The target was a transposase, or possibly one domain of it: MLFKYQAPAGYKATSIEIGGQTFEVSNGLITTDIDIIHMLKPLGFERFIEQSETKKPTTKAIAE

The starting binder was a nanobody, numbered sequentially along its chain: QVQLVETGGGLVQPGGSLRLSCTASGFTVSNSNMNWVRQAPGKGLEWLSGILAYRGIKYYADSVKGRFTISRDNAKNTLYLQMNSLQPDDTAVYFCAKDGIDTPIPTNFLENIAYWGQGTQVTVSS

The two are predicted to dock like this:
Amino acid sequence: MLFKYQAPAGYKATSIEIGGQTFEVSNGLITTDIDIIHMLKPLGFERFIEQSETKKPTTKAIAE
Amino acid sequence: QVQLVETGGGLVQPGGSLRLSCTASGFTVSNSNMNWVRQAPGKGLEWLSGILAYRGIKYYADSVKGRFTISRDNAKNTLYLQMNSLQPDDTAVYFCAKDGIDTPIPTNFLENIAYWGQGTQVTVSS
Repeated sequence: MLFKYQAPAGYKATSIEIGGQTFEVSNGLITTDIDIIHMLKPLGFERFIEQSETKKPTTKAIAE
Repeated sequence: QVQLVETGGGLVQPGGSLRLSCTASGFTVSNSNMNWVRQAPGKGLEWLSGILAYRGIKYYADSVKGRFTISRDNAKNTLYLQMNSLQPDDTAVYFCAKDGIDTPIPTNFLENIAYWGQGTQVTVSS
């Protein structure tokens, strides 16, 4: 499962290092297979959800 | 009183390496957002890299990522820039810089800077 995180507007860095691990910022997005929202949200990043991804069951929905 | 003193500049051949040091006084480097910025001859200021007080998060501009590494030594109150694979286009005066407000969300990196060192000259030439 890939997570995408949107950088804040005006973001000029294209590489960010957190805890010794490097994340590339491409077209304003970090894409990774690790859920790191807790590390990125204080830096102004938000989860990026494409329209097609929001239509898929992703969490425990009761109706599954 | 805030002071920043850069050292380690000099003349280096293309492909070479240098490590710049910035000794701080009047504040604690690990509690501050710190930056490296350069100015090539006849050009404007270019933000290169930063390290946040928040979790020591490190940032790099596209022009230097993979070649330059920012770090700090909290015991020595010193900021570093390790520069590898230097090319003639890296010739510039390099400044150590401190943000005025240490926000974890720096979106206008140069505009956040309130304190500057004197700069150290790096020349990359055969």

All structures and binding effects described here are computed estimates that only experiments could confirm.

## Mutant 1: P106Q

P106, in the binder's CDR3, had no stable contact with the target. The P106Q mutant was predicted to engage the target far more strongly than the starting design, and it became the incumbent.

Q106 only grazed target P8, Y11 and L43, but its neighbour T107 gained a backbone-to-backbone hydrogen bond with target K12, while binder Y59 lost contact with target Y11. Proline restricts the backbone, so removing it probably let the loop settle against the target.

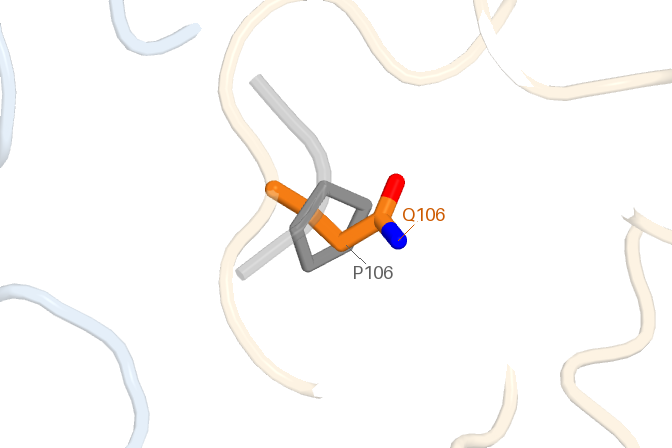
P106Q, with the old side chain gray and the new one orange; target residues, blue in other close-ups, are too distant to be drawn. Throughout, dashed lines are the polar contacts of just the one model drawn; the text follows the consensus of the predictions, so the two can differ.

## Mutant 2: I57V and I105L

Binder I57, in CDR2, lay against target I18 and L43, and I105, in CDR3, against target L43 and G44. Together, I57V and I105L weakened predicted binding, and the incumbent stood.

V57 kept both partners, but L105 merely skimmed target P42, L43 and G44. Binder Y54 gained a hydrogen bond to the backbone of target M39, while T107 lost its bond to target K12. Leucine's different branching may have fitted less snugly, although neither mutation was tested alone.

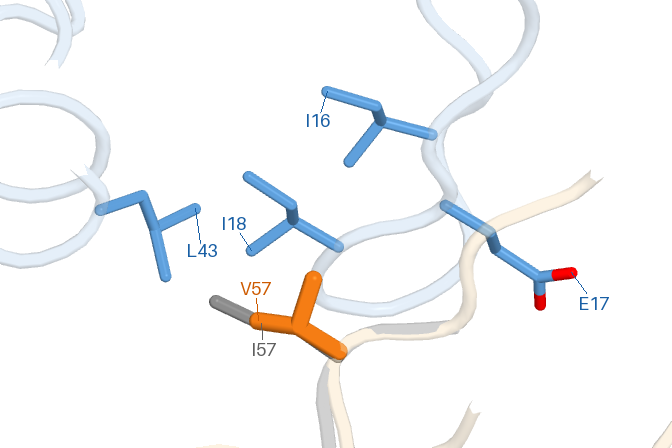
I57V beside target I16, E17, I18 and L43.

## Mutant 3: I57T and K58I

Next to I57 and its hydrophobic partners, binder K58 rested on target E17, and their backbones were hydrogen bonded. Given I57T and K58I, computed binding dropped sharply, and neither was kept.

No reliable bound arrangement emerged, so there were no new contacts to read. Threonine's hydroxyl may have suited target I18 and L43 poorly, and isoleucine removed a positive charge beside the acidic E17.

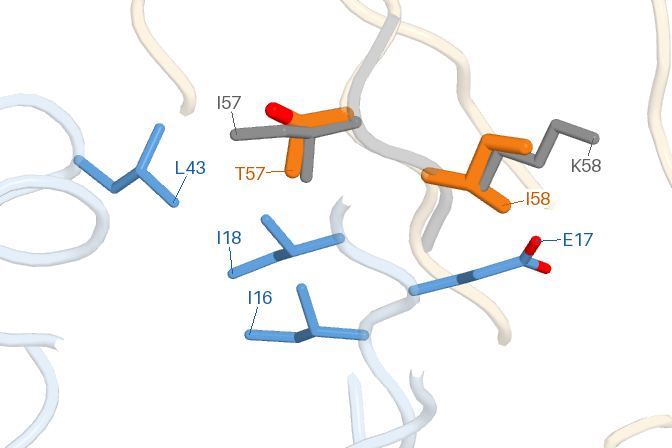
I57T and K58I, overlaid on the earlier design's pose, with target I16, E17, I18 and L43.

## Mutant 4: I57M and P104T

These mutations replaced binder I57, on target I18 and L43, and CDR3 residue P104, which only brushed target P42 and L43. The mutant was predicted to engage the target far less strongly than the incumbent and was discarded.

Its position on the target was uncertain. Flexible methionine may have been a poor substitute for compact isoleucine, but losing the proline could also have reshaped CDR3.

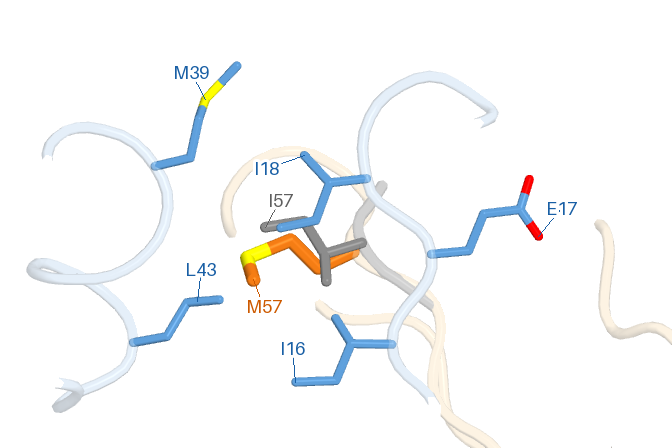
I57M, overlaid on the earlier design's pose, near target I18, M39 and L43.

## Mutant 5: F109W

F109, in the binder's CDR3, lay along the target loop formed by Y11, K12 and A13. F109W greatly weakened predicted binding, so phenylalanine stayed.

The mutant could not be placed with confidence. Tryptophan is also aromatic, which suggested that the difficulty was the size or shape of its double ring.

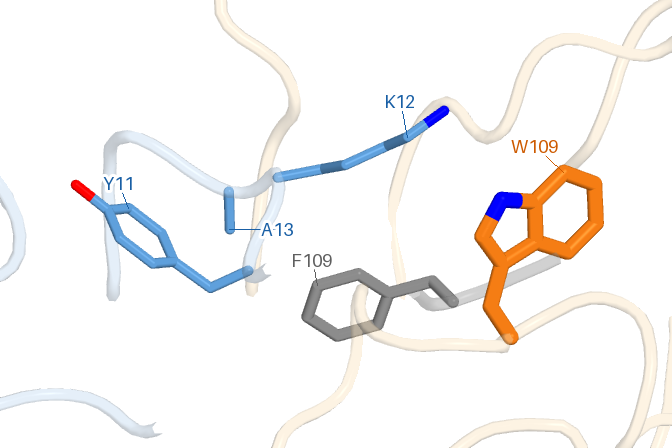
F109W beside target Y11, K12 and A13.

## Mutant 6: L52S and K58N

In CDR2, L52 made glancing contact with target L43, and K58 paired with target E17. With L52S and K58N, modelled binding fell steeply, and the incumbent remained.

There was no trustworthy complex to inspect. Asparagine favors an extended strand less than lysine does and might have disturbed the backbone pairing, though the loss of leucine's hydrophobic bulk could also have mattered.

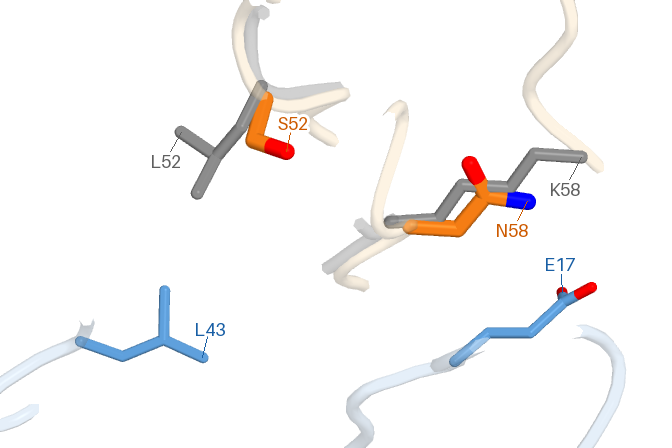
K58N and L52S, overlaid on the earlier design's pose, with target E17 and L43.

## Mutant 7: I57W

Here binder I57, the partner of target I18 and L43, was changed alone. The I57W mutant was expected to engage the target much less strongly than the incumbent and was set aside.

No dependable binding mode was found. Hydrophobic character was apparently not enough at this position, and the indole ring was probably too bulky for the space isoleucine had filled.

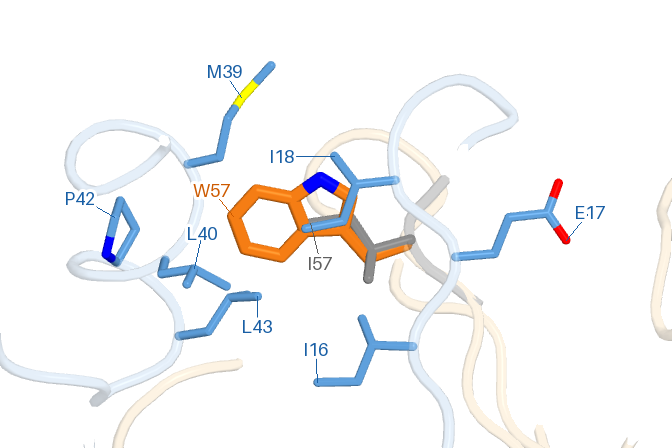
I57W, overlaid on the earlier design's pose, near target I16, I18, M39 and L43.

## Mutant 8: K58R and N108T

Binder K58 lay on target E17, while N108, in CDR3, lightly touched target K12. K58R with N108T weakened predicted binding, and neither was carried forward.

R58 preserved the packing and backbone bond with E17 and added a salt bridge to it. Binder K65 gained a hydrogen bond to target T14, whereas T108 had no lasting contact. The contacts did not readily explain the decline, a reminder that an added salt bridge need not mean a better design.

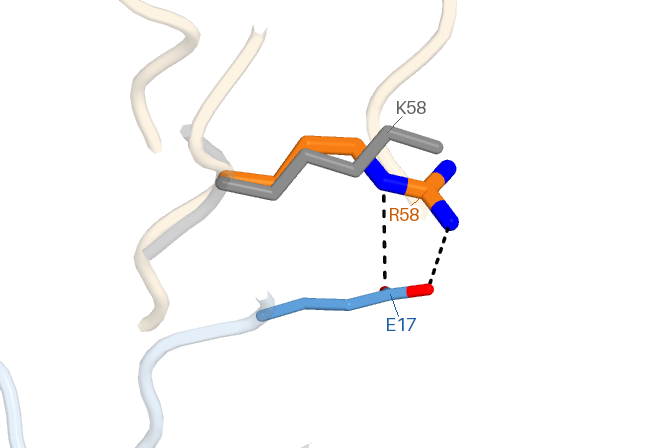
K58R beside target E17.

## Mutant 9: F109Y

This mutation added a hydroxyl to the binder ring that lay against target Y11, K12 and A13. Given F109Y, predicted binding stayed about level, and the incumbent was retained.

Y109 hydrogen bonded to the backbone of K12 and still touched Y11 and K12, but no longer A13. Binder T107 lost its backbone bond to K12, and binder K65 gained a hydrogen bond to target T14. The gains and losses plausibly cancelled.

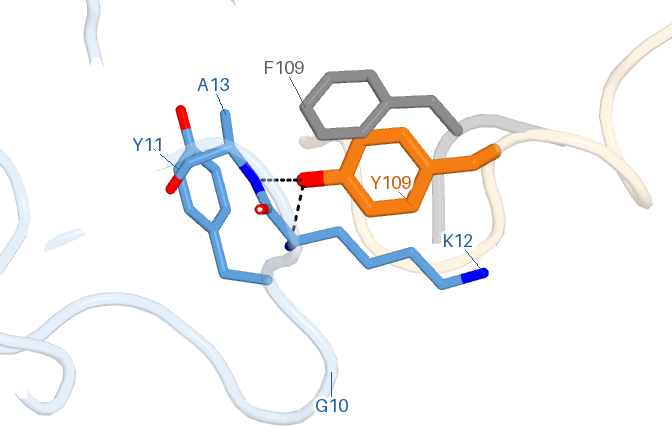
F109Y beside target G10, Y11, K12 and A13.

## Mutant 10: I101V and P104M

In CDR3, I101 had no persistent target contact, and P104 only just reached target P42 and L43. The double mutant was predicted to engage the target more strongly than the incumbent and took its place.

V101 remained off the interface, but M104 settled against P42. Binder T107 gained contact with target Y11, while binder Y54 lost contact with L43. Methionine's longer reach or the removal of a rigid proline may have helped, although a contribution from I101V could not be excluded.

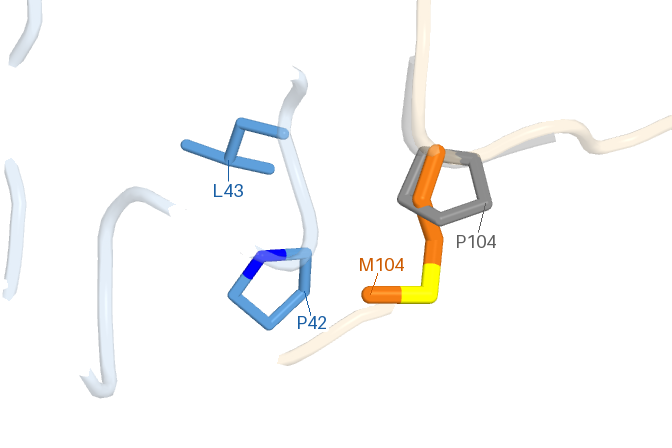
P104M beside target P42 and L43.

## Mutant 11: I105S

Binder I105 covered target L43 and G44, where a helix gave way to a loop. I105S weakened computed binding and was not adopted.

S105 still touched L43 but no longer reached G44. A small polar side chain probably buried less of this surface than isoleucine had.

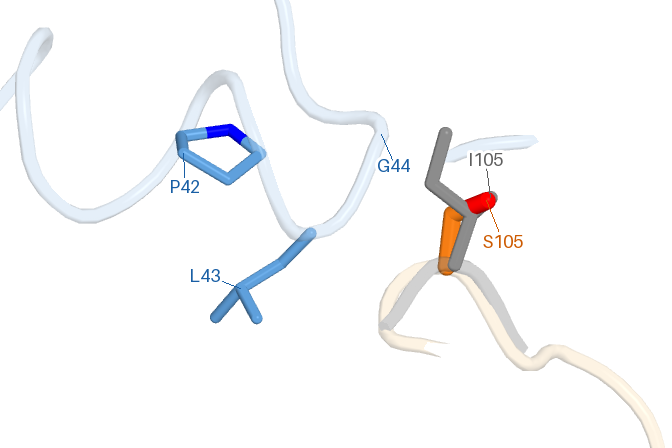
I105S beside target P42, L43 and G44.

## Mutant 12: A53S and R55S

In CDR2, A53 had no regular partner on the target, and R55 leaned on target M39. With A53S and R55S, predicted binding rose, and this mutant became the incumbent.

Neither serine made a stable target contact, so the contacts did not account for the gain. Small polar residues may have suited the loop's conformation, but the effects of the two could not be separated.

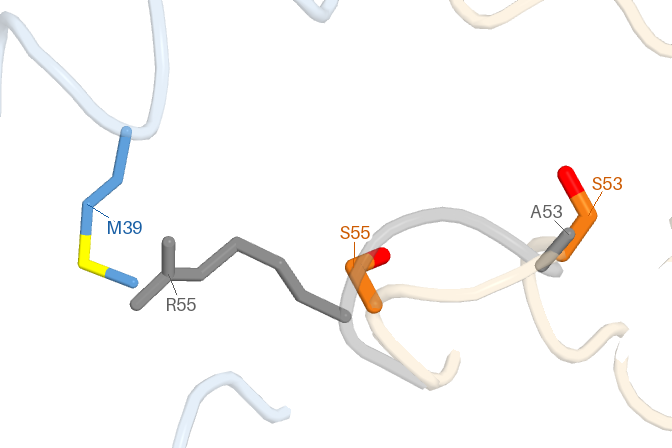
R55S and A53S with target M39.

## Mutant 13: T107D

Binder T107 sat against target P8 and Y11 and shared a backbone hydrogen bond with target K12. The T107D mutant was predicted to engage the target far less strongly than the incumbent and was rejected.

Its bound geometry was unresolved. Aspartate lacks threonine's methyl group, and placing its charge against proline and tyrosine rings was probably costly.

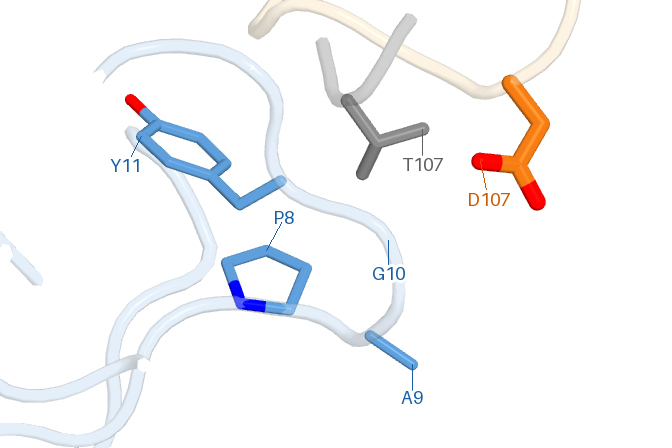
T107D, overlaid on the earlier design's pose, with target P8, A9, G10 and Y11.

## Mutant 14: Y59W and M104L

Binder Y59, in CDR2, touched target A13 and I16, and M104 touched target P42. Y59W with M104L severely weakened modelled binding, leaving the incumbent in place.

No convincing complex was obtained. Tryptophan may have crowded the target strand, or branched leucine may have fitted P42 less well than methionine.

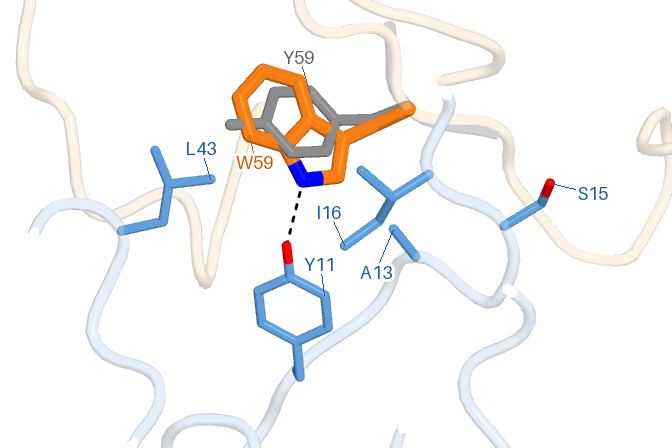
Y59W among target Y11, A13, S15, I16 and L43.

## Mutant 15: I57R and T107Q

Binder I57 rested on target I18 and L43, and T107 lay on target P8 and Y11 while bonding to the K12 backbone. Given I57R and T107Q, predicted binding dropped a long way, and both were discarded.

The mutant had no well-defined position on the target. Each mutation put a longer, more polar side chain against a largely nonpolar surface, so either could have been responsible.

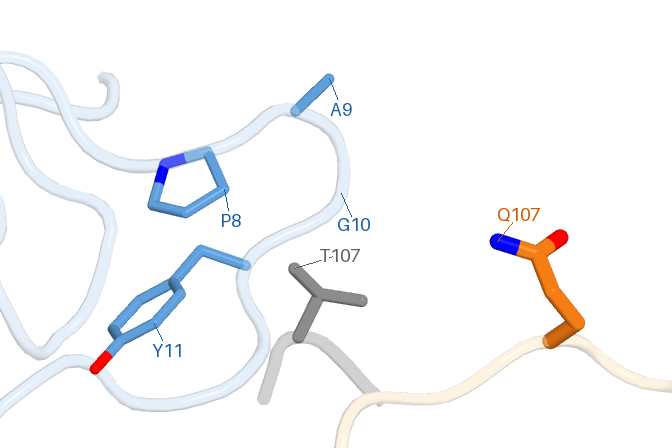
T107Q, overlaid on the earlier design's pose, with target P8, A9, G10 and Y11.

## Mutant 16: K58G

This mutation removed the side chain of binder K58, which lay over target E17 alongside their backbone bond. The mutant was computed to engage the target far less strongly than the incumbent, so lysine stayed.

It could not be reliably positioned. Glycine can form the same backbone bond in principle, which suggested that the side chain mattered too, through packing, charge or support for an extended backbone.

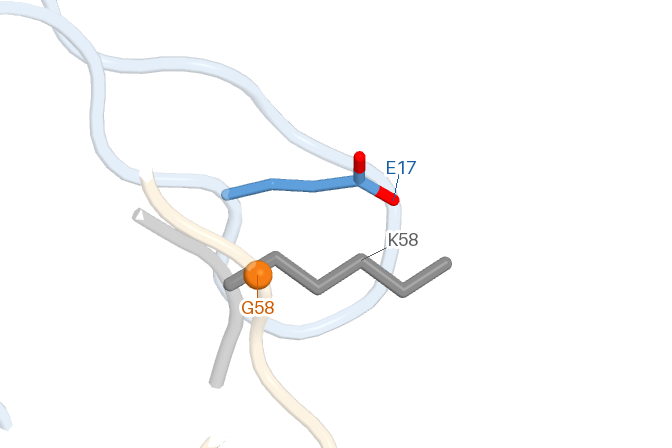
K58G, overlaid on the earlier design's pose, with target E17.

## Mutant 17: F109Y and N112D

In CDR3, F109 contacted target Y11, K12 and A13, whereas N112 had no consistent target contact. F109Y with N112D greatly weakened predicted binding, and the incumbent held.

Y109 kept Y11 and K12 but lost A13. Binder T107 lost its backbone bond to K12, and I105 came away from target L43. Binder L52 and Y59 now touched L43, and I57 reached target M39. F109Y alone had been roughly neutral, which cast suspicion on N112D or the combination, although that comparison had used an earlier incumbent.

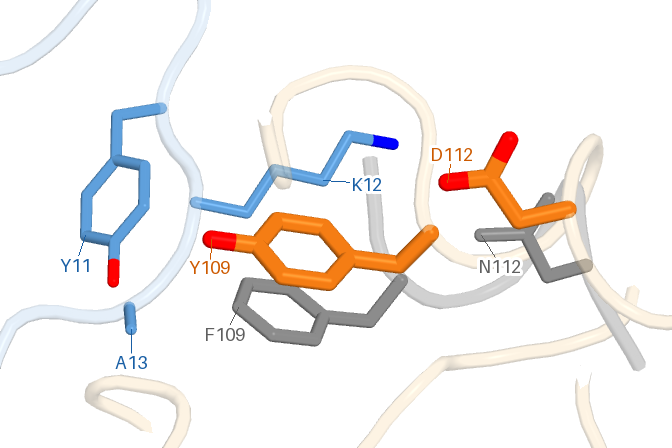
F109Y and N112D with target Y11, K12 and A13.

## What the predictions favored

The best design overall was mutant 12, which carried A53S, R55S, I101V, P104M and P106Q and was predicted to bind far better than the start, with a confidently modelled interface: QVQLVETGGGLVQPGGSLRLSCTASGFTVSNSNMNWVRQAPGKGLEWLSGILSYSGIKYYADSVKGRFTISRDNAKNTLYLQMNSLQPDDTAVYFCAKDGVDTMIQTNFLENIAYWGQGTQVTVSS

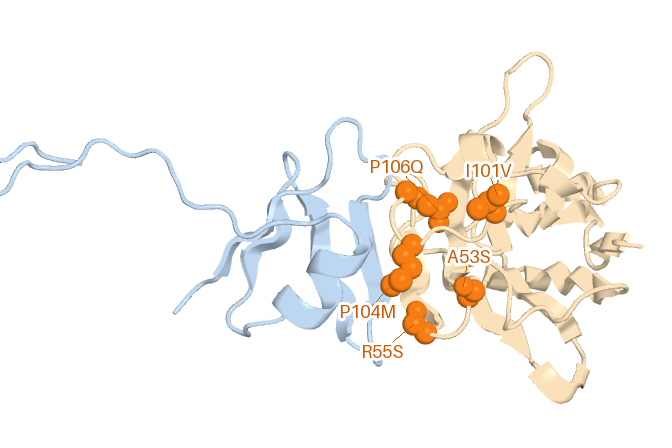
The final complex, with the target pale blue, the binder pale orange and the side chains that differ from the start as orange spheres.

The predictions favored a binder that paired with the target's strand, backbone to backbone, through K58 with target E17 and Y60 with target T14 and S15. Around this pairing, the binder's aromatic W47 and Y59 covered target A13, with Y59 also on I16. Binder D62 hydrogen bonded to target T14, and K65 formed a salt bridge with target E24. Lysine was the preferred residue at 58, while the framework positions 47, 60, 62 and 65 were never varied.

On the hydrophobic patch around target I18, P42 and L43, the favored binder residues were nonpolar and of moderate size: isoleucine at 57 and 105, and methionine at 104. The target loop from P8 to A13 was best matched by threonine at 107, glutamine in place of proline at 106, and a single aromatic ring at 109. Serines at 53 and 55 were favored as a pair, without steady contacts of their own.

Single mutations argued against tryptophan at 57 or 109, glycine at 58, serine at 105 and aspartate at 107. Every mutant that replaced I57 or K58 was predicted to bind less well, though most carried a second mutation. The predicted gains came from keeping the central contacts and adjusting the loop residues beside them.